# Minibinder mutations against subtilisin-like protease SBT1.5

The target is subtilisin-like protease SBT1.5 from Pentapetalae.

Target sequence: MGAGQIDPNKALDPGLIYDATPQDYVNLLCALNYTQKQILTITRSGSYNCTKPSFDLNYPSFIALYSNKTRSVVLKFKRTVTNVGDGAAIHRAKVTEPKGSVLTVSPETLSFRYRNEKLSYHVLIKYSKYKKENISYGDLVWIEDGGTHSVRSPIVVAPSGIV

Starting binder: QSYGYNRATKSELELYLSILEALKEKAEKEGNKAAAVIYFVFKKGAENIEKFDGFYYPIVPDVQ

Here is the predicted structure of the unmutated complex.
């Protein structure tokens, strides 16, 4: 913004980050039935493959799509976070459930022993349709015990085939 | 409060943005406006970038 808003000595301090590789992003395209030609066009590279398609990209938000043809859906997400804080840290999950859903976070506590350690967790979203064509919002926050980091991930539950 | 971050090199960020745009376009073509809005918001948020330690950190926006 202005010069007073940029301090060259101030470091970014996210606490936790979500790492992914280019191939991980391509695996999502593969799962969505993109062809190799389409992937080449998008990525401008022939070095990617679709040997391991996956809808579950390591991304700091959760997009849960449900079919309007079913009364309920159960979706499971795996996430891996990297501790980029100064050292050992304990984070606890706080969930704001989208209306119509029940979330289970496993584990509910991430106990990092050192900087750059990677830990994984799962989120199970059970959604029961309560209104046709509804979009519901919530979030998951990893809150650091005795520290300053609070890492928020939006959650969106939305219909998959609606215009 | 802090939002979750991807960490990316410059070339990875460019790839990430291209993929989000492709996902938005596919959702629109297939008539899935909810998904299109979601991917568009994520793309717009990812254009708000902090650079640190030789990496780019796109900021994932609140979609509420």
């Amino acid at each position: 913004m202005g010069a007073g808003q940029i301090d060259p000595n101030k470091a970014l301090d996210p606490g936790l980050i979500y790492d992914a590789t280019p191939q991980d992003y391509v695996n999502l395209l593969c799962a969505l039935n993109y062809t190799q030609k389409q992937i080449l066009t998008i990525t401008r590279s022939g070095s990617y493959n679709c040997t391991k398609p996956s809808f579950d990209l390591n991304y700091p938000s959760f997009i849960a799509l449900y079919s309007n043809k079913t009364r309920s859906v159960v979706l499971k997400f795996k996430r891996t976070v990297t501790n980029v804080g100064d050292g050992a840290a304990i984070h606890r999950a706080k969930v704001t459930e989208p209306k119509g859903s029940v979330l289970t976070v496993s584990p509910e506590t991430l106990s990092f022993r050192y900087r750059n350690e990677k830990l994984s967790y799962h989120v199970l979203i059970k959604y029961s349709k309560y209104k046709k064509e509804n979009i519901s919002y919530g979030d998951l926050v990893w809150i650091e015990d005795g520290g300053t980091h609070s890492v928020r991930s939006p959650i969106v539950v939305a219909p998959s085939g609606i215009v | 409060q802090s939002y979750g971050y991807n960490r990316a090199t410059k070339s990875e960020l460019e790839l990430y943005l291209s993929i989000l745009e492709a996902l938005k376009e596919k959702a629109e073509k297939e008539g899935n406006k909810a998904a299109a809005v979601i991917y568009f918001v994520f793309k717009k948020g990812a254009e708000n970038i902090e650079k640190f330690d030789g990496f780019y950190y796109p900021i994932v926006p609140d979609v509420q």

All structures and binding effects described here are computed, not measured.

## 1. p.Tyr16Phe

The p.Tyr16Phe candidate is predicted to far outperform the starting binder and becomes the parent, the design on which further mutations are made. In the binder's first helix, Tyr16 lies against target Tyr25. Phe16 keeps that contact and also reaches target Tyr59 as the binder settles into a shifted pose. Removing the hydroxyl probably lets the ring sit among these aromatic side chains without burying a polar group.

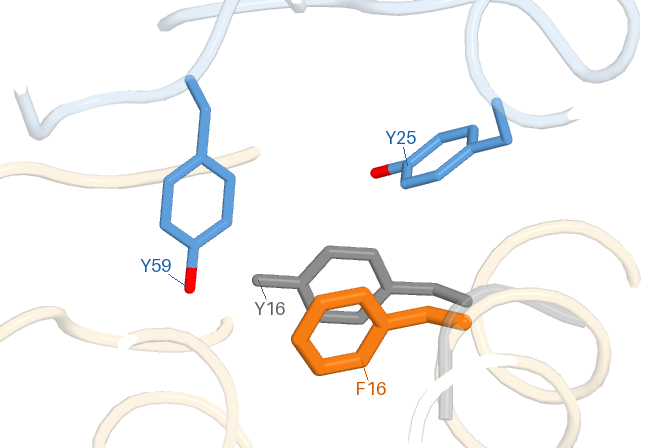
Binder p.Tyr16Phe, with the old side chain in gray, the new one in orange, and target Tyr25 and Tyr59 in blue. Only one of the repeated predictions is pictured each time, with dashes for its possible hydrogen bonds; a bond that most other predictions lack is treated as absent in the text.

## 2. p.Ile38Ala

Set against the parent, p.Ile38Ala is predicted to bind far more weakly. Ile38, in the binder's second helix, nestles among target Leu28, Leu32, Phe55 and Ile63. Alanine makes no lasting contact, and the binder moves. A methyl group seems too small to fill this hydrophobic patch, and Ile38 stays.

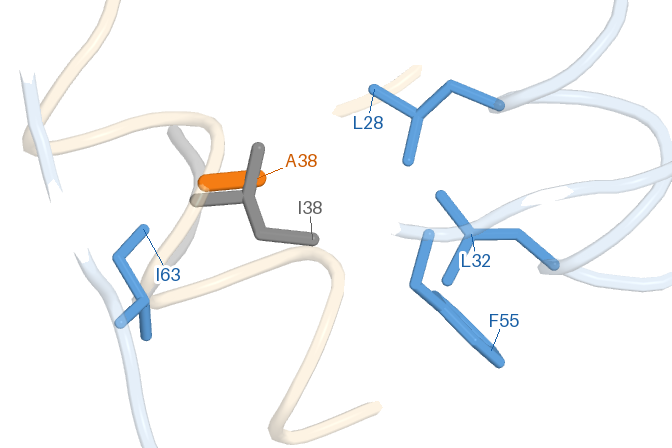
Binder p.Ile38Ala with target Leu28, Leu32, Phe55 and Ile63.

## 3. p.Ile19Val

With p.Ile19Val, the binder is modelled to bind more avidly, and this candidate becomes the parent. Both side chains reach from the first helix to target Tyr25 and Leu29. Valine keeps the branched, hydrophobic character with one carbon fewer, but the unchanged contacts do not explain the gain.

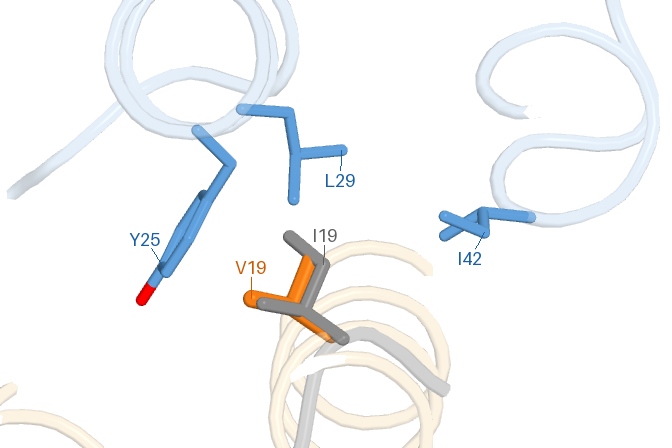
Binder p.Ile19Val with target Tyr25, Leu29 and Ile42.

## 4. p.Asn6Leu

The predicted grip of the p.Asn6Leu candidate neither tightens nor loosens appreciably, so the parent is retained. Asn6, in the binder's first strand, hydrogen-bonds to the backbone of target Tyr18 and touches target Tyr59. Leucine gives up the bond and rests against target Tyr18, Tyr59 and Pro60. The added nonpolar contact may roughly repay the lost polar one.

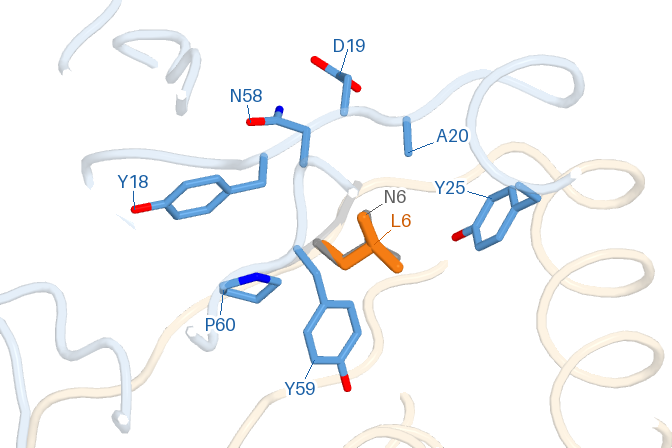
Binder p.Asn6Leu with target Tyr18, Tyr59, Pro60 and their neighbours.

## 5. p.Ser2Tyr + p.Lys26Ile

When p.Ser2Tyr + p.Lys26Ile is introduced into the parent, computed binding is greatly weakened, and the pair is dropped. In the binder's N-terminal loop, Ser2 touches target Ser150, whereas tyrosine meets target Asp7 and Lys10 instead. Lys26, in the first helix, lies along target Leu32 and Tyr34 and hydrogen-bonds to the Leu32 backbone. Isoleucine has no side-chain donor and keeps only the Tyr34 contact. Either change could account for the loss.

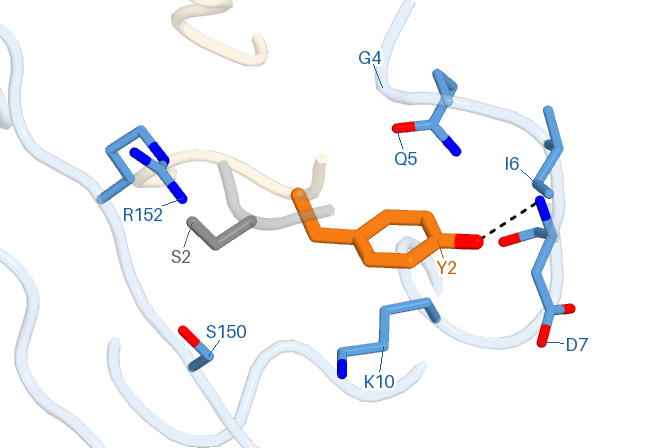
Binder p.Ser2Tyr with target Asp7, Lys10, Ser150 and Arg152.

## 6. p.Leu23Pro + p.Glu50Asn

With p.Leu23Pro + p.Glu50Asn, the binder is expected to bind much less tightly, so the parent stands. Binder Leu23 only grazes target Leu32 and Tyr34, while Glu50, in the second strand, contacts target Ile6 and Leu12. The candidate cannot be placed reliably on the target, leaving its contacts unknown. Proline lacks a backbone amide hydrogen and may disrupt the first helix, although its effect is not isolated here.

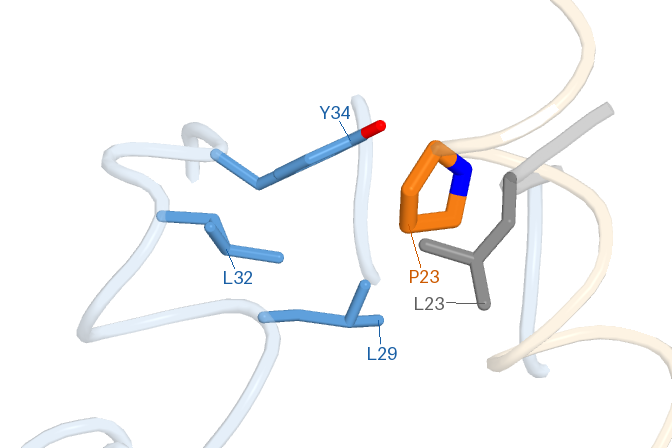
Binder p.Leu23Pro with target Leu29, Leu32 and Tyr34.

## 7. p.Ser2Trp + p.Gln64Met

The p.Ser2Trp + p.Gln64Met candidate is predicted to underperform the parent and is set aside. Where binder Ser2 sits against target Ser150, the much larger tryptophan only brushes Ser150 and Arg152. At the binder's C-terminus, methionine touches target Tyr137 as glutamine does. Contacts with target Ala11, Ile17 and Pro22 disappear elsewhere. A poor fit of tryptophan is plausible, but methionine may contribute.

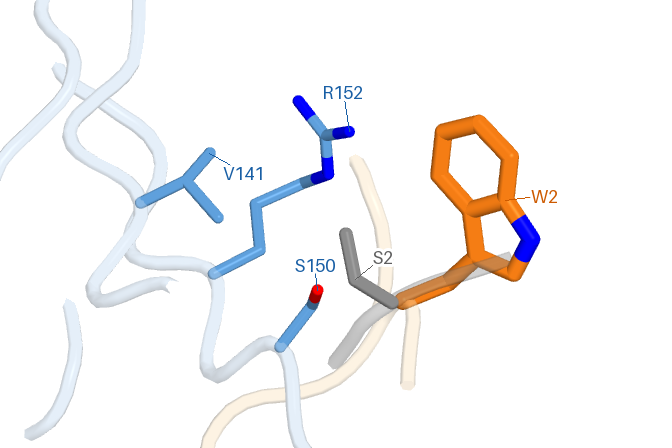
Binder p.Ser2Trp with target Val141, Ser150 and Arg152.

## 8. p.Leu23Glu + p.Asp62Pro

Compared with the parent, p.Leu23Glu + p.Asp62Pro binds far more weakly in the prediction, and neither mutation is kept. No trustworthy bound arrangement emerges. In the parent, Asp62 in the C-terminal loop forms a salt bridge with target Arg152, which proline cannot make. Glutamate puts a charge where binder Leu23 lightly touches target Leu32 and Tyr34. Both changes look unfavorable, and their effects cannot be separated.

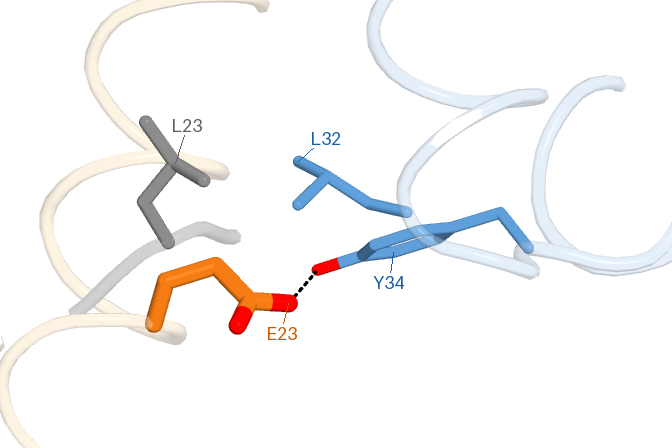
Binder p.Leu23Glu with target Leu32 and Tyr34.

## 9. p.Ser2Asp

With p.Ser2Asp, the binder is modelled to bind far less avidly, so Ser2 stays. Aspartate still touches target Ser150, but the pose changes and the backbone hydrogen bond between binder Tyr3 and target Arg152 is lost. A carboxylate here may disturb the neighbouring backbone pairing. Since aspartate is small, bulk alone cannot explain the results at this position.

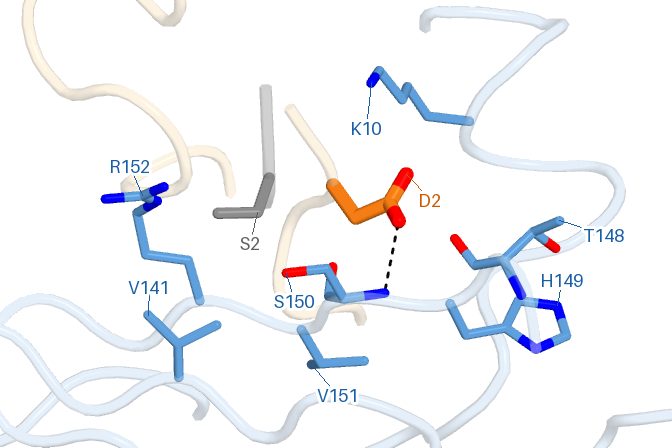
Binder p.Ser2Asp with target Lys10, Ser150, Val151 and Arg152.

## 10. p.Glu12Ile

The computed grip of the p.Glu12Ile candidate loosens, and the parent is unchanged. Glu12, in the binder's first helix, touches target Pro22, and isoleucine reaches target Thr21 as well. However, binder Ser2 and Asn6 lose contact with target Ser150 and Tyr59, respectively, and binder Tyr3 loses its backbone bond to target Arg152. These losses may outweigh the local gain.

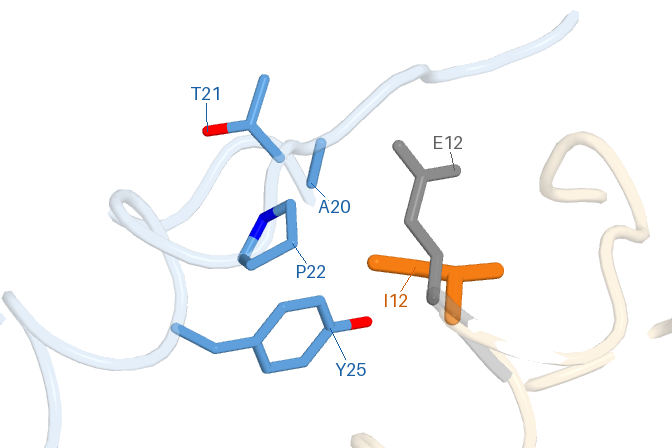
Binder p.Glu12Ile with target Ala20, Thr21, Pro22 and Tyr25.

## 11. p.Phe42Val

Introducing p.Phe42Val into the parent greatly weakens predicted binding, so Phe42 is kept. Its ring extends from the second helix to target Leu28, Leu57 and Tyr59, whereas valine reaches only Tyr59. The binder repositions, and its Val19 parts from target Tyr25. Hydrophobicity alone appears insufficient here without the reach of the ring.

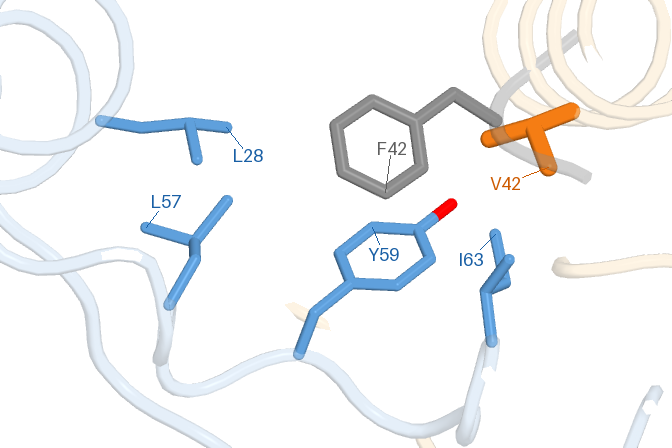
Binder p.Phe42Val with target Leu28, Leu57, Tyr59 and Ile63.

## 12. p.Leu15Val + p.Phe42Val

With p.Leu15Val + p.Phe42Val, the binder is expected to bind much less tightly, and the pair is discarded. Leu15, in the first helix, spans target Pro22, Tyr25 and Thr43, and the shorter valine loses Tyr25. Binder Val42 again retains only target Tyr59. The altered pose brings new contacts with target Leu29 and Ile42, which apparently do not compensate. Because p.Phe42Val is so damaging alone, the cost of p.Leu15Val is unclear.

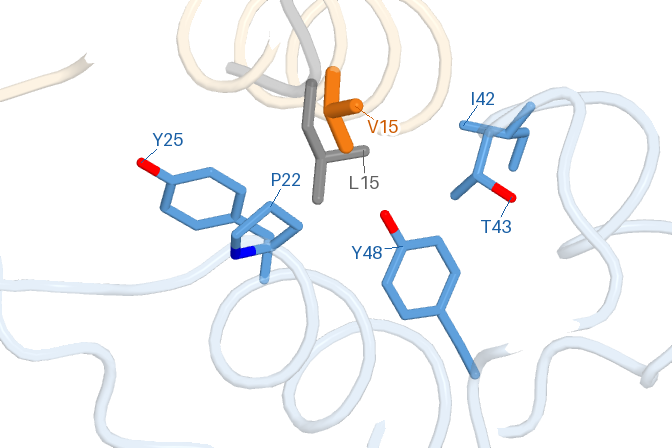
Binder p.Leu15Val with target Pro22, Tyr25 and Thr43.

## 13. p.Val37Leu + p.Val63Tyr

The p.Val37Leu + p.Val63Tyr candidate is predicted to fall far short of the parent and is not kept. Val37, in the second helix, contacts target Leu65 and Ala158, while leucine finds no stable partner. Val63, in the C-terminal loop, sits against target Tyr137 and Pro154, while tyrosine merely skims target Val156. The pose also moves, suggesting that at least one of these sites poorly accommodates a larger side chain.

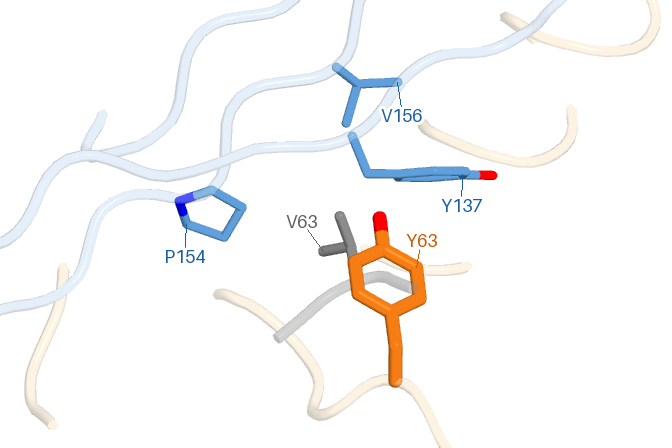
Binder p.Val63Tyr with target Tyr137, Pro154 and Val156.

## 14. p.Pro61Trp

Against the parent, p.Pro61Trp is computed to bind far more weakly, so Pro61 remains. This binder loop residue has only glancing contact with target Arg152 and Pro154. Tryptophan engages target Ser61, Pro154 and Val156, but the binder shifts and its Arg7 loses a backbone hydrogen bond to target Tyr18. Making room for the large ring, or losing proline's rigidity, may unsettle the wider interface.

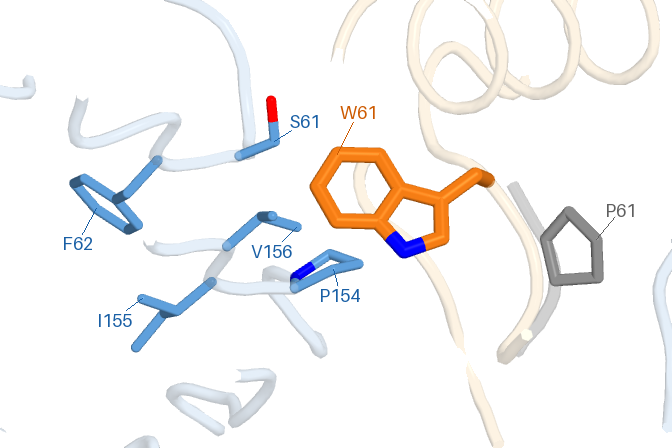
Binder p.Pro61Trp, with the old binder laid onto the new pose, beside target Ser61, Pro154 and Val156.

## 15. p.Phe40Val + p.Val60Leu

With p.Phe40Val + p.Val60Leu, the binder is modelled to bind much less avidly, and the parent stands. Phe40, in the second helix, just reaches target Tyr137, and valine has no persistent contact. Val60, in the third strand, fits against target Tyr59, Pro60 and Pro154, of which leucine keeps only Pro154. As the pose shifts, binder Tyr3 and Gly4 lose their backbone bonds to target Arg152. Leucine may fit poorly, or Phe40 may support the binder's own fold.

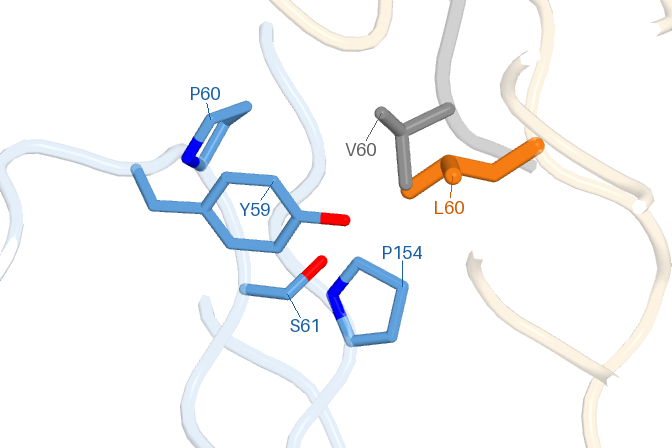
Binder p.Val60Leu with target Tyr59, Pro60, Ser61 and Pro154.

## 16. p.Asn6Gln + p.Pro58Leu

The predicted grip of the p.Asn6Gln + p.Pro58Leu candidate tightens, and both mutations are carried forward. Binder Gln6 trades asparagine's bond to the target Tyr18 backbone for hydrogen bonds to target Tyr25 and the Asn58 backbone, while lying against target Tyr18, Tyr59 and Pro60. In the third strand, Pro58 has no consistent target contact, and leucine grazes target Tyr59. Elsewhere, binder Ser2 gains a hydrogen bond to target Ser150, and binder Arg7 loses its salt bridge to target Asp19.

Leucine at position 6 makes similar nonpolar contacts without a predicted gain, so glutamine's hydrogen bonds are a plausible explanation. Neither mutation is tested alone, however, so the credit belongs to the pair.

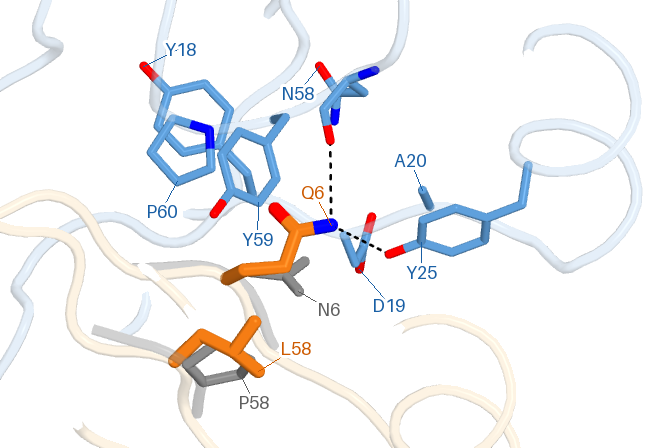
Binder p.Asn6Gln + p.Pro58Leu with target Tyr18, Tyr25, Asn58, Tyr59 and Pro60.

## What the predictions favor

The best design is candidate 16, which carries p.Asn6Gln + p.Tyr16Phe + p.Ile19Val + p.Pro58Leu. It is predicted to bind far better than the starting binder, with a confidently modelled interface.

Final binder: QSYGYQRATKSELELFLSVLEALKEKAEKEGNKAAAVIYFVFKKGAENIEKFDGFYYLIVPDVQ

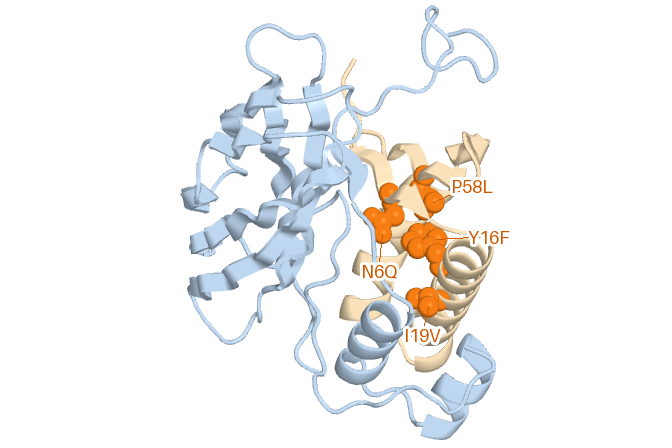
The final complex, with the target in pale blue, the binder in pale orange and the side chains that differ from the start as orange spheres.

The predictions favor a closely fitted hydrophobic face on the binder's helices. This means phenylalanine at position 16 against target Tyr25 and Tyr59, a compact valine at 19 beside target Leu29, isoleucine at 38 in the patch around target Phe55, and a large ring at 42 reaching target Leu28 and Leu57.

Around that face, they favor preserving backbone hydrogen bonds from binder Tyr3 and Gly4 to target Arg152, and from binder Tyr5 and Arg7 to target Tyr18. The preferred binder has a small, neutral serine at position 2 and, together with Leu58, a glutamine at 6 that both packs and hydrogen-bonds. It also retains valines at 37, 60 and 63, the Lys26 hydrogen bond and the Asp62 salt bridge, although the evidence for these comes only from paired mutations.

The predictions disfavor shrinking binder Ile38 or Phe42, and placing aspartate at 2, isoleucine at 12 or tryptophan at 61. Aromatics at 2 and proline or glutamate at 23 are also suspect. Extra local contact is a poor guide when it comes at the expense of backbone pairing with the target.